Q: How does an antibody grip a site where greasy and aromatic side chains project from loops, mixed with backbone groups that need hydrogen-bond partners?

A: That is the problem posed by neurotoxin LmNaTx45.2, an LCN-type CS-alpha/beta domain from Lychas mucronatus. All structures and outcomes here come from computation, not laboratory measurement.

Q: The toxin's sequence is: KNGFALDHYGKPWECNLFNVFGPYCNNQCTENKARKGYCCTFTCYCFDLPDDAKILEIGDSRKNYCD

The starting antibody Fv is: VH: EVQLVQSGAEVKKPGSSVKVSCKASGGIFSNSYISWVRQAPGQGLEWMGGIFPLLGTPNYAQKFQGRVTITADESTSTAYMELSSLRSEDTAVYYCARRGLGFIQETKVSWGQGTLVTVSS VL: NFMLTQPHSVSESPGKTVTISCTRSSGSIDDNDVYWYQQRPGSAPTTVIYRDDERPSGVPDRFSGSIDSSSNSASLTISGLKTEDEADYYCQSFDDSLGVFVFGGGTKLTVL

In silico complex, binder last:
């Protein structure tokens, strides 16, 4: 599944203009067993997370545009 | 669809300056990175510099440091590249390129049509 | 800073498959996204692959991108080659998080 993966505090990984093109989001996503990730609307979006991964829940309209 | 329309071709004399514009439509201009790339006849693509309109602070390739000025005007969704002290070696097609910072379709790079700048005596 | 190295030219017959390589000279190819651009003579570049392996809408699915960490390289693969695929192809990546573009030298694809 795809989504904004959550840290152990239940918060998504946030990116900024200083790391948007670097490996930060990809590293956070792959460390959480995703295939890859990128900075979408200043939040790290992950591809191919495990089905049991914690992600931001329904109602986040950005999710529809990040994949 | 993001579209980038550049200003028209220019013929310049050595020692003068050129300012090329790049107007963006179809996306959020402030949520992007605008890059300037040139291509001399028969040559490859050469990055000159870029700007985050949101920050207003440009980043320049070292080769062009001191000769290039990149700016952005959010009110008109237009980026500018000015190259000074022109030489015949600066004859090239100048492209703007936009990489969106938001949604996945915007993270592809969109290219302007190119602006031919000819520097001749 | 790093360089991206591409073969100067490749050629292959219609219907066949070609792979164009893009090797990063220092640091890891995995650190920064890789883009591929197609440029036909007299035209602006267009994106055929973005963020390593994503294909823009309108680009045929016979175009694919991949990363090989062990050789520190990216590849553009074009299957079912058509004469319209004859073009120059450039890879591009980022040198740091502030958007410094690094281009490969370009590869001329000839379809014979």
């Amino acid at each position: 599944k795809n989504g904004f993966a959550l840290d152990h505090y239940g918060k998504p990984w946030e990116c900024n203009l200083f790391n948007v093109f670097g490996p930060y989001c990809n590293n956070q996503c792959t460390e959480n067993k995703a295939r890859k990730g990128y900075c979408c609307t200043f939040t790290c979006y992950c591809f191919d997370l495990p089905d049991d991964a914690k992600i931001l829940e329904i109602g986040d309209s950005r999710k529809n545009y990040c994949d | 669809e993001v579209q980038l329309v550049q200003s028209g071709a220019e013929v310049k004399k050595p020692g003068s300056s050129v300012k090329v514009s790049c107007k963006a439509s179809g996306g959020i201009f402030s949520n992007s990175y605008i890059s300037w790339v040139r291509q001399a006849p028969g040559q490859g693509l050469e990055w000159m510099g870029g700007i985050f309109p949101l920050l207003g602070t440009p980043n320049y390739a070292q080769k062009f440091q001191g000769r290039v000025t990149i700016t952005a005007d959010e009110s008109t969704s237009t980026a500018y590249m000015e190259l000074s002290s022109l030489r015949s070696e600066d004859t090239a097609v100048y492209y703007c390129a936009r990489r969106g910072l938001g949604f996945i379709q915007e993270t592809k790079v969109s290219w302007g049509q190119g602006t031919l700048v000819t520097v001749s005596s | 800073n790093f360089m991206l190295t591409q073969p100067h030219s490749v050629s292959e017959s219609p219907g066949k498959t070609v792979t164009i390589s893009c090797t990063r000279s220092s640091g890891s190819i995995d650190d920064n996204d890789v883009y591929w651009y197609q440029q036909r003579p007299g035209s602006a570049p267009t994106t055929v692959i973005y963020r390593d392996d994503e294909r823009p809408s309108g680009v045929p699915d016979r175009f694919s991108g991949s990363i090989d960490s062990s050789s520190n390289s990216a590849s553009l693969t074009i299957s079912g080659l058509k004469t319209e695929d004859e073009a120059d192809y450039y890879c591009q990546s980022f040198d740091d998080s502030l958007g410094v573009f690094v281009f490969g030298g370009g590869t001329k694809l000839t379809v014979l």

How do they meet?

A: Numbering runs sequentially along each chain; antibody residues carry VH or VL, and the rest are the toxin's. VH Tyr33, VH Phe52 and VL Phe94 gather around Phe21, while CDR-H3 reaches Tyr38 and Tyr65.

Q: What does VH I104Q/VL N32M do?

A: VH Ile104 lies against Tyr38, Cys66 and Asp67 and shares a backbone hydrogen bond with Tyr65. VL Asn32 bonds to Phe21's backbone. The design ranks worse than the start, and the model cannot place it reliably. Losing a hydrophobic contact or a hydrogen bond could be responsible.

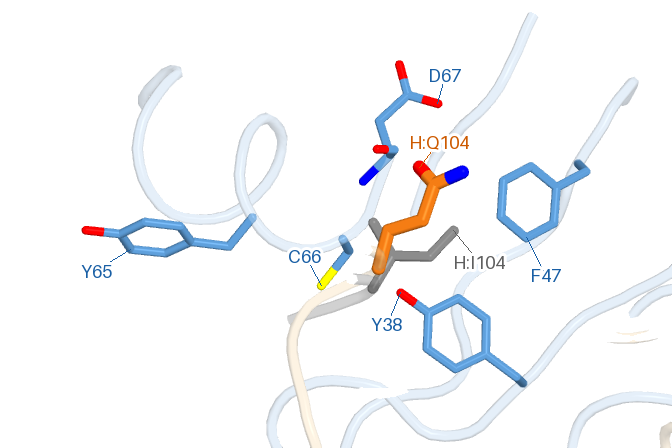
VH I104Q near toxin Tyr38 and Tyr65, with the old side chain gray, the new one orange and toxin residues blue. Each close-up shows one of several predicted models, with close polar atoms joined by dashes; the text follows the consensus of the predictions, so the two can differ.

Q: And VL N32H/D53E?

A: These replace VL Asn32, bonded to Phe21, and VL Asp53, salt-bridged to Lys36. Predicted affinity is about the same, so the start stays. The histidine keeps the bond and touches Gly22, while the longer glutamate pairs with Arg35 and Lys36. The added contacts bring no evident benefit.

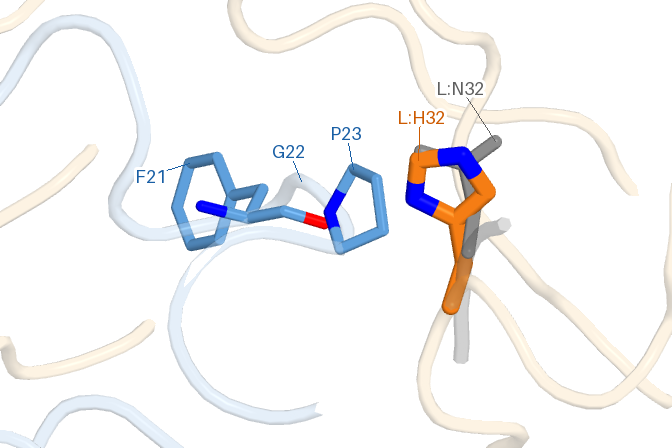
VL N32H beside toxin Phe21, Gly22 and Pro23.

Q: What about VH F103L/VL D96W?

A: VH Phe103 rests on Thr41 and Tyr65, and VL Asp96 grazes Phe21. The pair is predicted to be very damaging and is dropped. No dependable binding geometry emerges. The bulky tryptophan may crowd the interface, but neither mutation is tested alone.

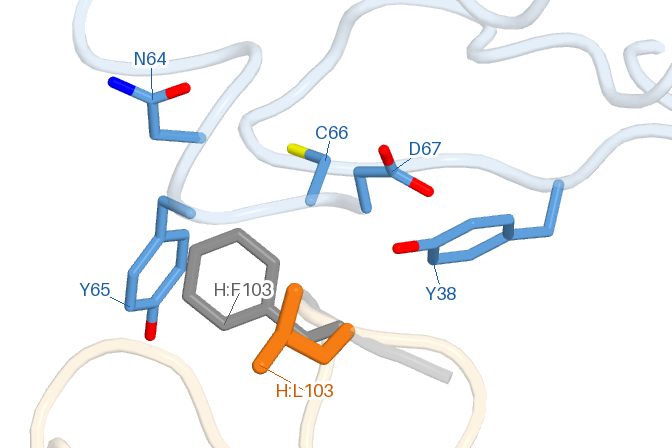
VH F103L near toxin Tyr38 and Tyr65, with the old binder laid onto the new pose.

Q: How does VL D30G/G99L fare?

A: VL Asp30 only brushes Asn26, as VL Gly99 does Phe21. This ranks slightly worse, leaving the start in place. The new glycine's backbone bonds to Asn26 and the leucine just reaches Phe18, while VH Leu101 trades Phe21 for Phe42. Glycine might loosen its loop, though the contacts give no clear explanation.

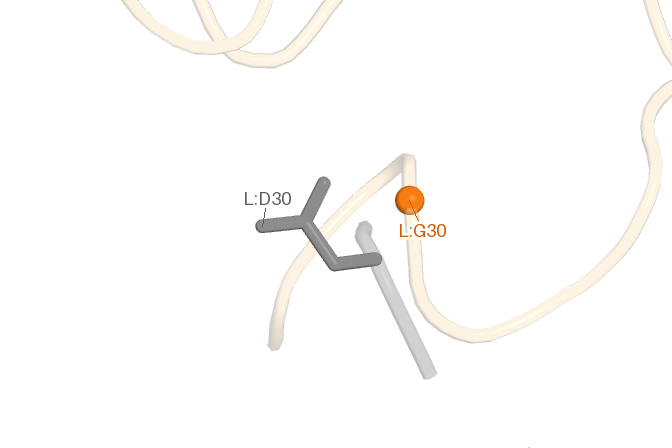
VL D30G, with no toxin residue close enough to draw.

Q: What happens with VH R99Q/VL D33Y?

A: VH Arg99 touches Phe21, and VL Asp33 has no consistent partner. Predicted affinity is higher, making this the best design so far. The glutamine still touches Phe21. The tyrosine lies along Phe21, Gly22 and Pro23, bonding backbone to backbone with Phe21. The pose shifts, bringing VH Ile28 onto Tyr65 and VH Phe52 onto Phe42, while VH Leu101 leaves Val20 and Phe21. A broad ring plausibly suits this uncharged stretch better than a carboxylate, though removing the arginine may also contribute.

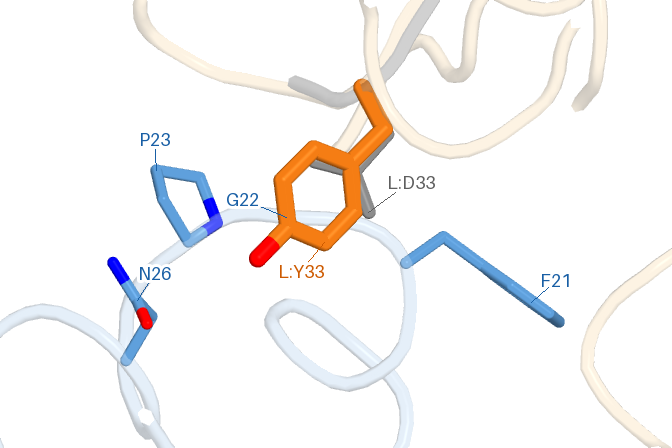
VL D33Y by toxin Phe21, Gly22 and Pro23, with the old binder laid onto the new pose.

Q: From there, what does VL Y33H/Y35F do?

A: VL Tyr33 covers Phe21 through Pro23, while VL Tyr35 skims Phe21. By the model, this design is far less likely to bind, and it is set aside. The histidine keeps the backbone bond and adds one to Gly22 but misses Pro23, and the phenylalanine has no lasting contact. VH Leu55 also leaves Leu17, and VH Ile104 stops lying against Tyr38. New hydrogen bonds apparently cannot replace the lost nonpolar contact.

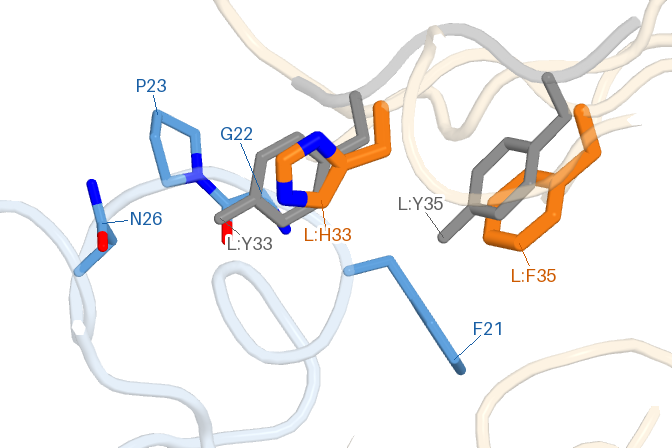
VL Y33H/Y35F near toxin Phe21, Gly22 and Pro23.

Q: And VH F103S alone?

A: In the best design so far, VH Phe103 leans on Tyr65. The mutation is predicted to be harmless, without a gain, and is not kept. Serine makes a backbone-to-backbone bond with Tyr65, and the unchanged ranking suggests that the aromatic ring is dispensable here.

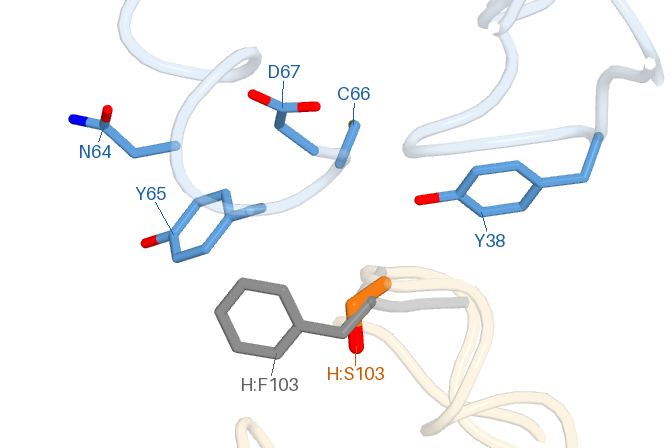
VH F103S near toxin Tyr38 and Tyr65.

Q: What about VL N32T/Y33L?

A: VL Asn32 now touches Gly22, beside VL Tyr33 on Phe21 through Pro23. Predicted affinity is far lower, so both residues stay as they were. The model finds no trustworthy arrangement. Branched leucine may be a poor substitute for a flat ring, although the threonine could share the blame.

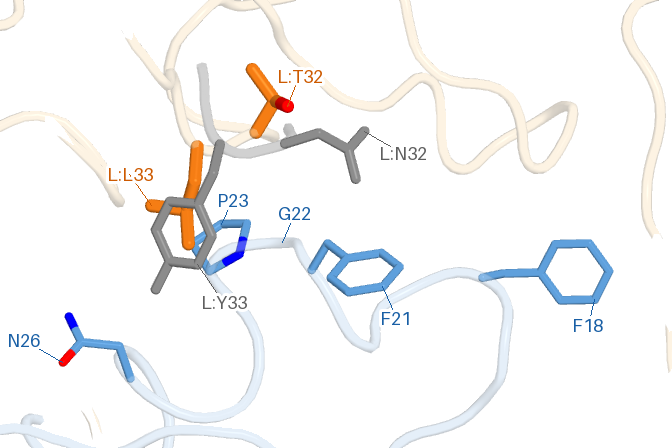
VL N32T/Y33L near toxin Phe21, Gly22 and Pro23.

Q: How does VH I28T compare?

A: VH Ile28 sits against Tyr65. The design ranks about level and is not adopted. Threonine keeps that contact and adds a hydrogen bond to Tyr65, which perhaps only repays the cost of taking its hydroxyl out of water.

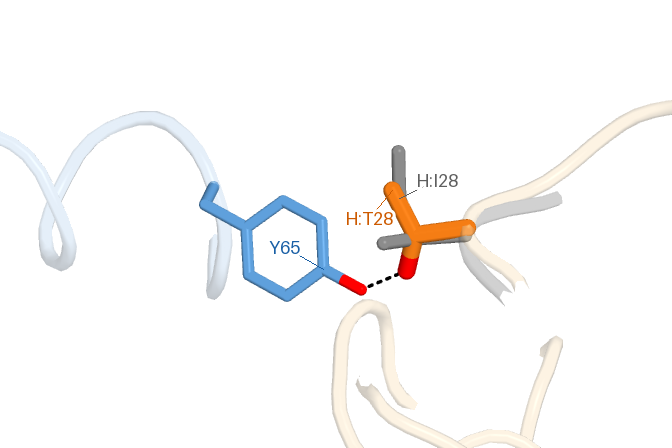
VH I28T beside toxin Tyr65.

Q: What does VH F103P do?

A: It again replaces the phenylalanine on Tyr65. The mutation is predicted to be advantageous and joins the best design so far. Proline rests on Tyr65 too, so the contacts alone do not explain the gain. Since serine matches phenylalanine, size seems secondary, and proline's restricted backbone may hold CDR-H3 in a suitable shape.

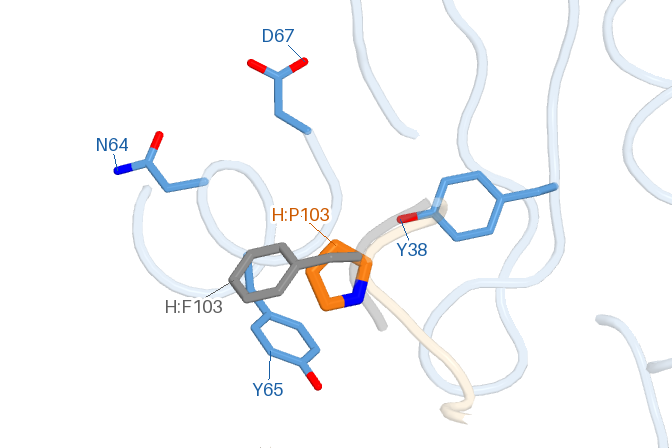
VH F103P near toxin Tyr38, Asn64 and Tyr65.

Q: And VH Y33F/VL G99L?

A: VH Tyr33 presses on Phe21, while VL Gly99 now lacks a steady contact. This ranks slightly better, and both mutations are carried forward. The phenylalanine stays on Phe21 and the leucine settles against Phe18, though VH Thr107 leaves Tyr38 and VL Asn32 leaves Gly22. Shedding a hydroxyl or covering Phe18 could suit this greasy patch. The same leucine appears in an earlier design that ranks slightly worse, so its own contribution is uncertain.

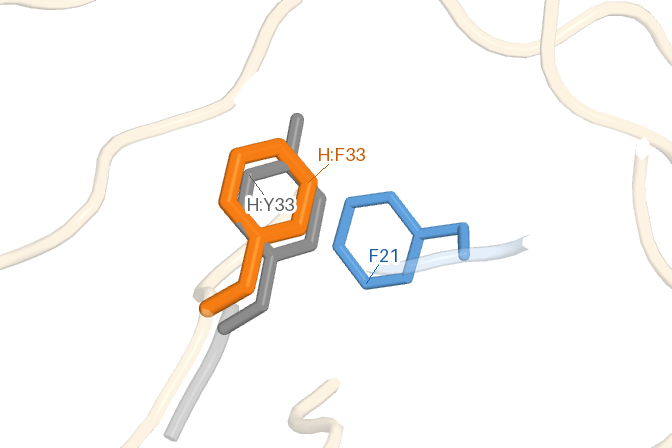
VH Y33F beside toxin Phe21.

Q: What happens with VH L101V/P103W?

A: VH Leu101 now shares a backbone bond with Thr41 and touches Phe42, and VH Pro103 meets Tyr65. The pair is predicted to be harmful and is discarded. The valine makes only glancing contacts, the tryptophan lies against Lys36, Tyr38 and Phe47, and VH Gln99 loses Phe21. Shortening one side chain while replacing proline with a bulky one probably reseats the loop.

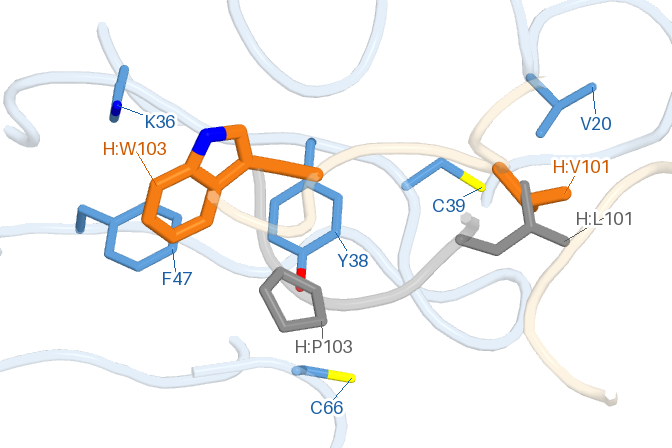
VH L101V/P103W near toxin Lys36, Tyr38 and Phe47, with the old binder laid onto the new pose.

Q: What about VH P103N/VL Y33D?

A: The proline contacts Tyr65, and the tyrosine spans Phe21 through Pro23. This ranks far worse than the best design so far, which stands. The asparagine touches Tyr65 and Cys66 and hydrogen-bonds to Tyr65, but the aspartate finds no stable partner. Losing the tyrosine is a likely cause, consistent with its other replacements, though losing the proline may add to it.

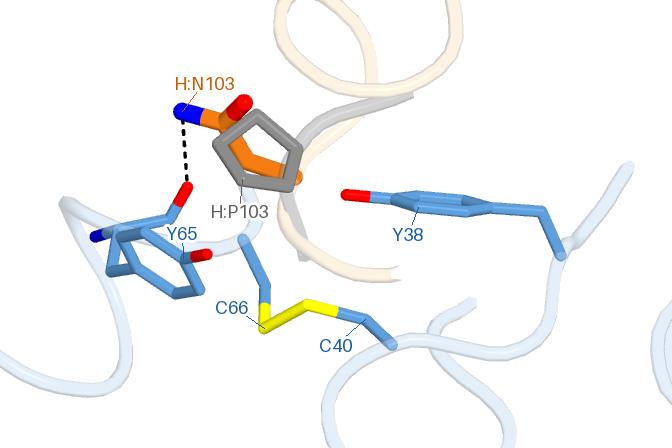
VH P103N near toxin Tyr65 and Cys66.

Q: How does VH I28L fare?

A: VH Ile28 still rests on Tyr65. Predicted affinity is essentially unchanged, and isoleucine stays. Leucine scarcely reaches Tyr65, which, together with the threonine result, suggests a permissive position.

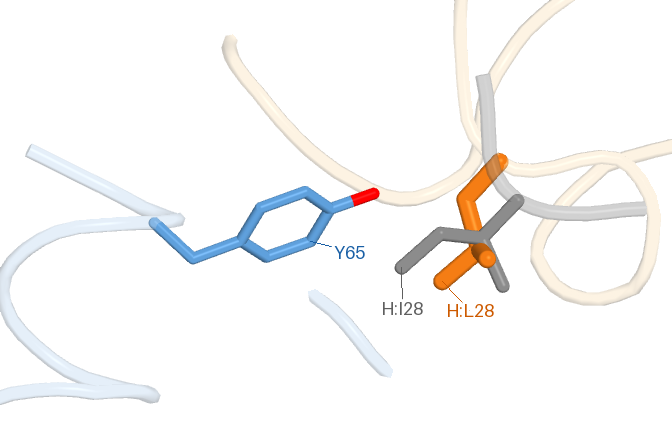
VH I28L beside toxin Tyr65.

Q: Which design is best overall?

A: The one carrying VH Y33F/R99Q/F103P and VL D33Y/G99L. It ranks far better than the start, with a confidently predicted interface.

Its sequence is: VH: EVQLVQSGAEVKKPGSSVKVSCKASGGIFSNSFISWVRQAPGQGLEWMGGIFPLLGTPNYAQKFQGRVTITADESTSTAYMELSSLRSEDTAVYYCARQGLGPIQETKVSWGQGTLVTVSS VL: NFMLTQPHSVSESPGKTVTISCTRSSGSIDDNYVYWYQQRPGSAPTTVIYRDDERPSGVPDRFSGSIDSSSNSASLTISGLKTEDEADYYCQSFDDSLLVFVFGGGTKLTVL

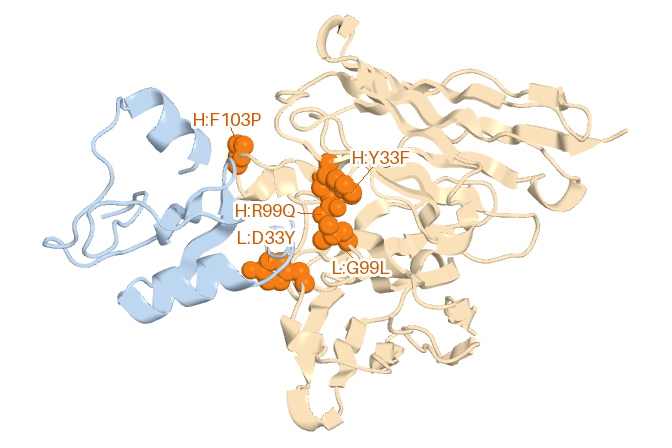
The final complex, with the toxin pale blue, the antibody pale orange and side chains that differ from the start as orange spheres.

Q: What does this target want from a binder?

A: The predictions favor an uncharged, largely aromatic enclosure for Phe21, built from VH Phe33, VH Phe52, VH Gln99, VL Phe94 and VL Phe101, with VL Tyr33 extending over Gly22 and Pro23. Leucines at VH 55, VH 101 and VL 99 cover Leu17, Phe42 and Phe18, respectively. Across the site, they favor proline at VH 103 against Tyr65, with hydrophobic VH Ile104 retained on Tyr38, while VH 28 tolerates modest changes.

They disfavor designs that replace VL Tyr33 with histidine, leucine or aspartate, make VH 104 polar, shorten VH 101, or put tryptophan at VH 103 or VL 96, although each warning comes from paired mutations. Extra hydrogen bonds and salt bridges do not reliably raise predicted affinity here, and close nonpolar fit appears to matter more.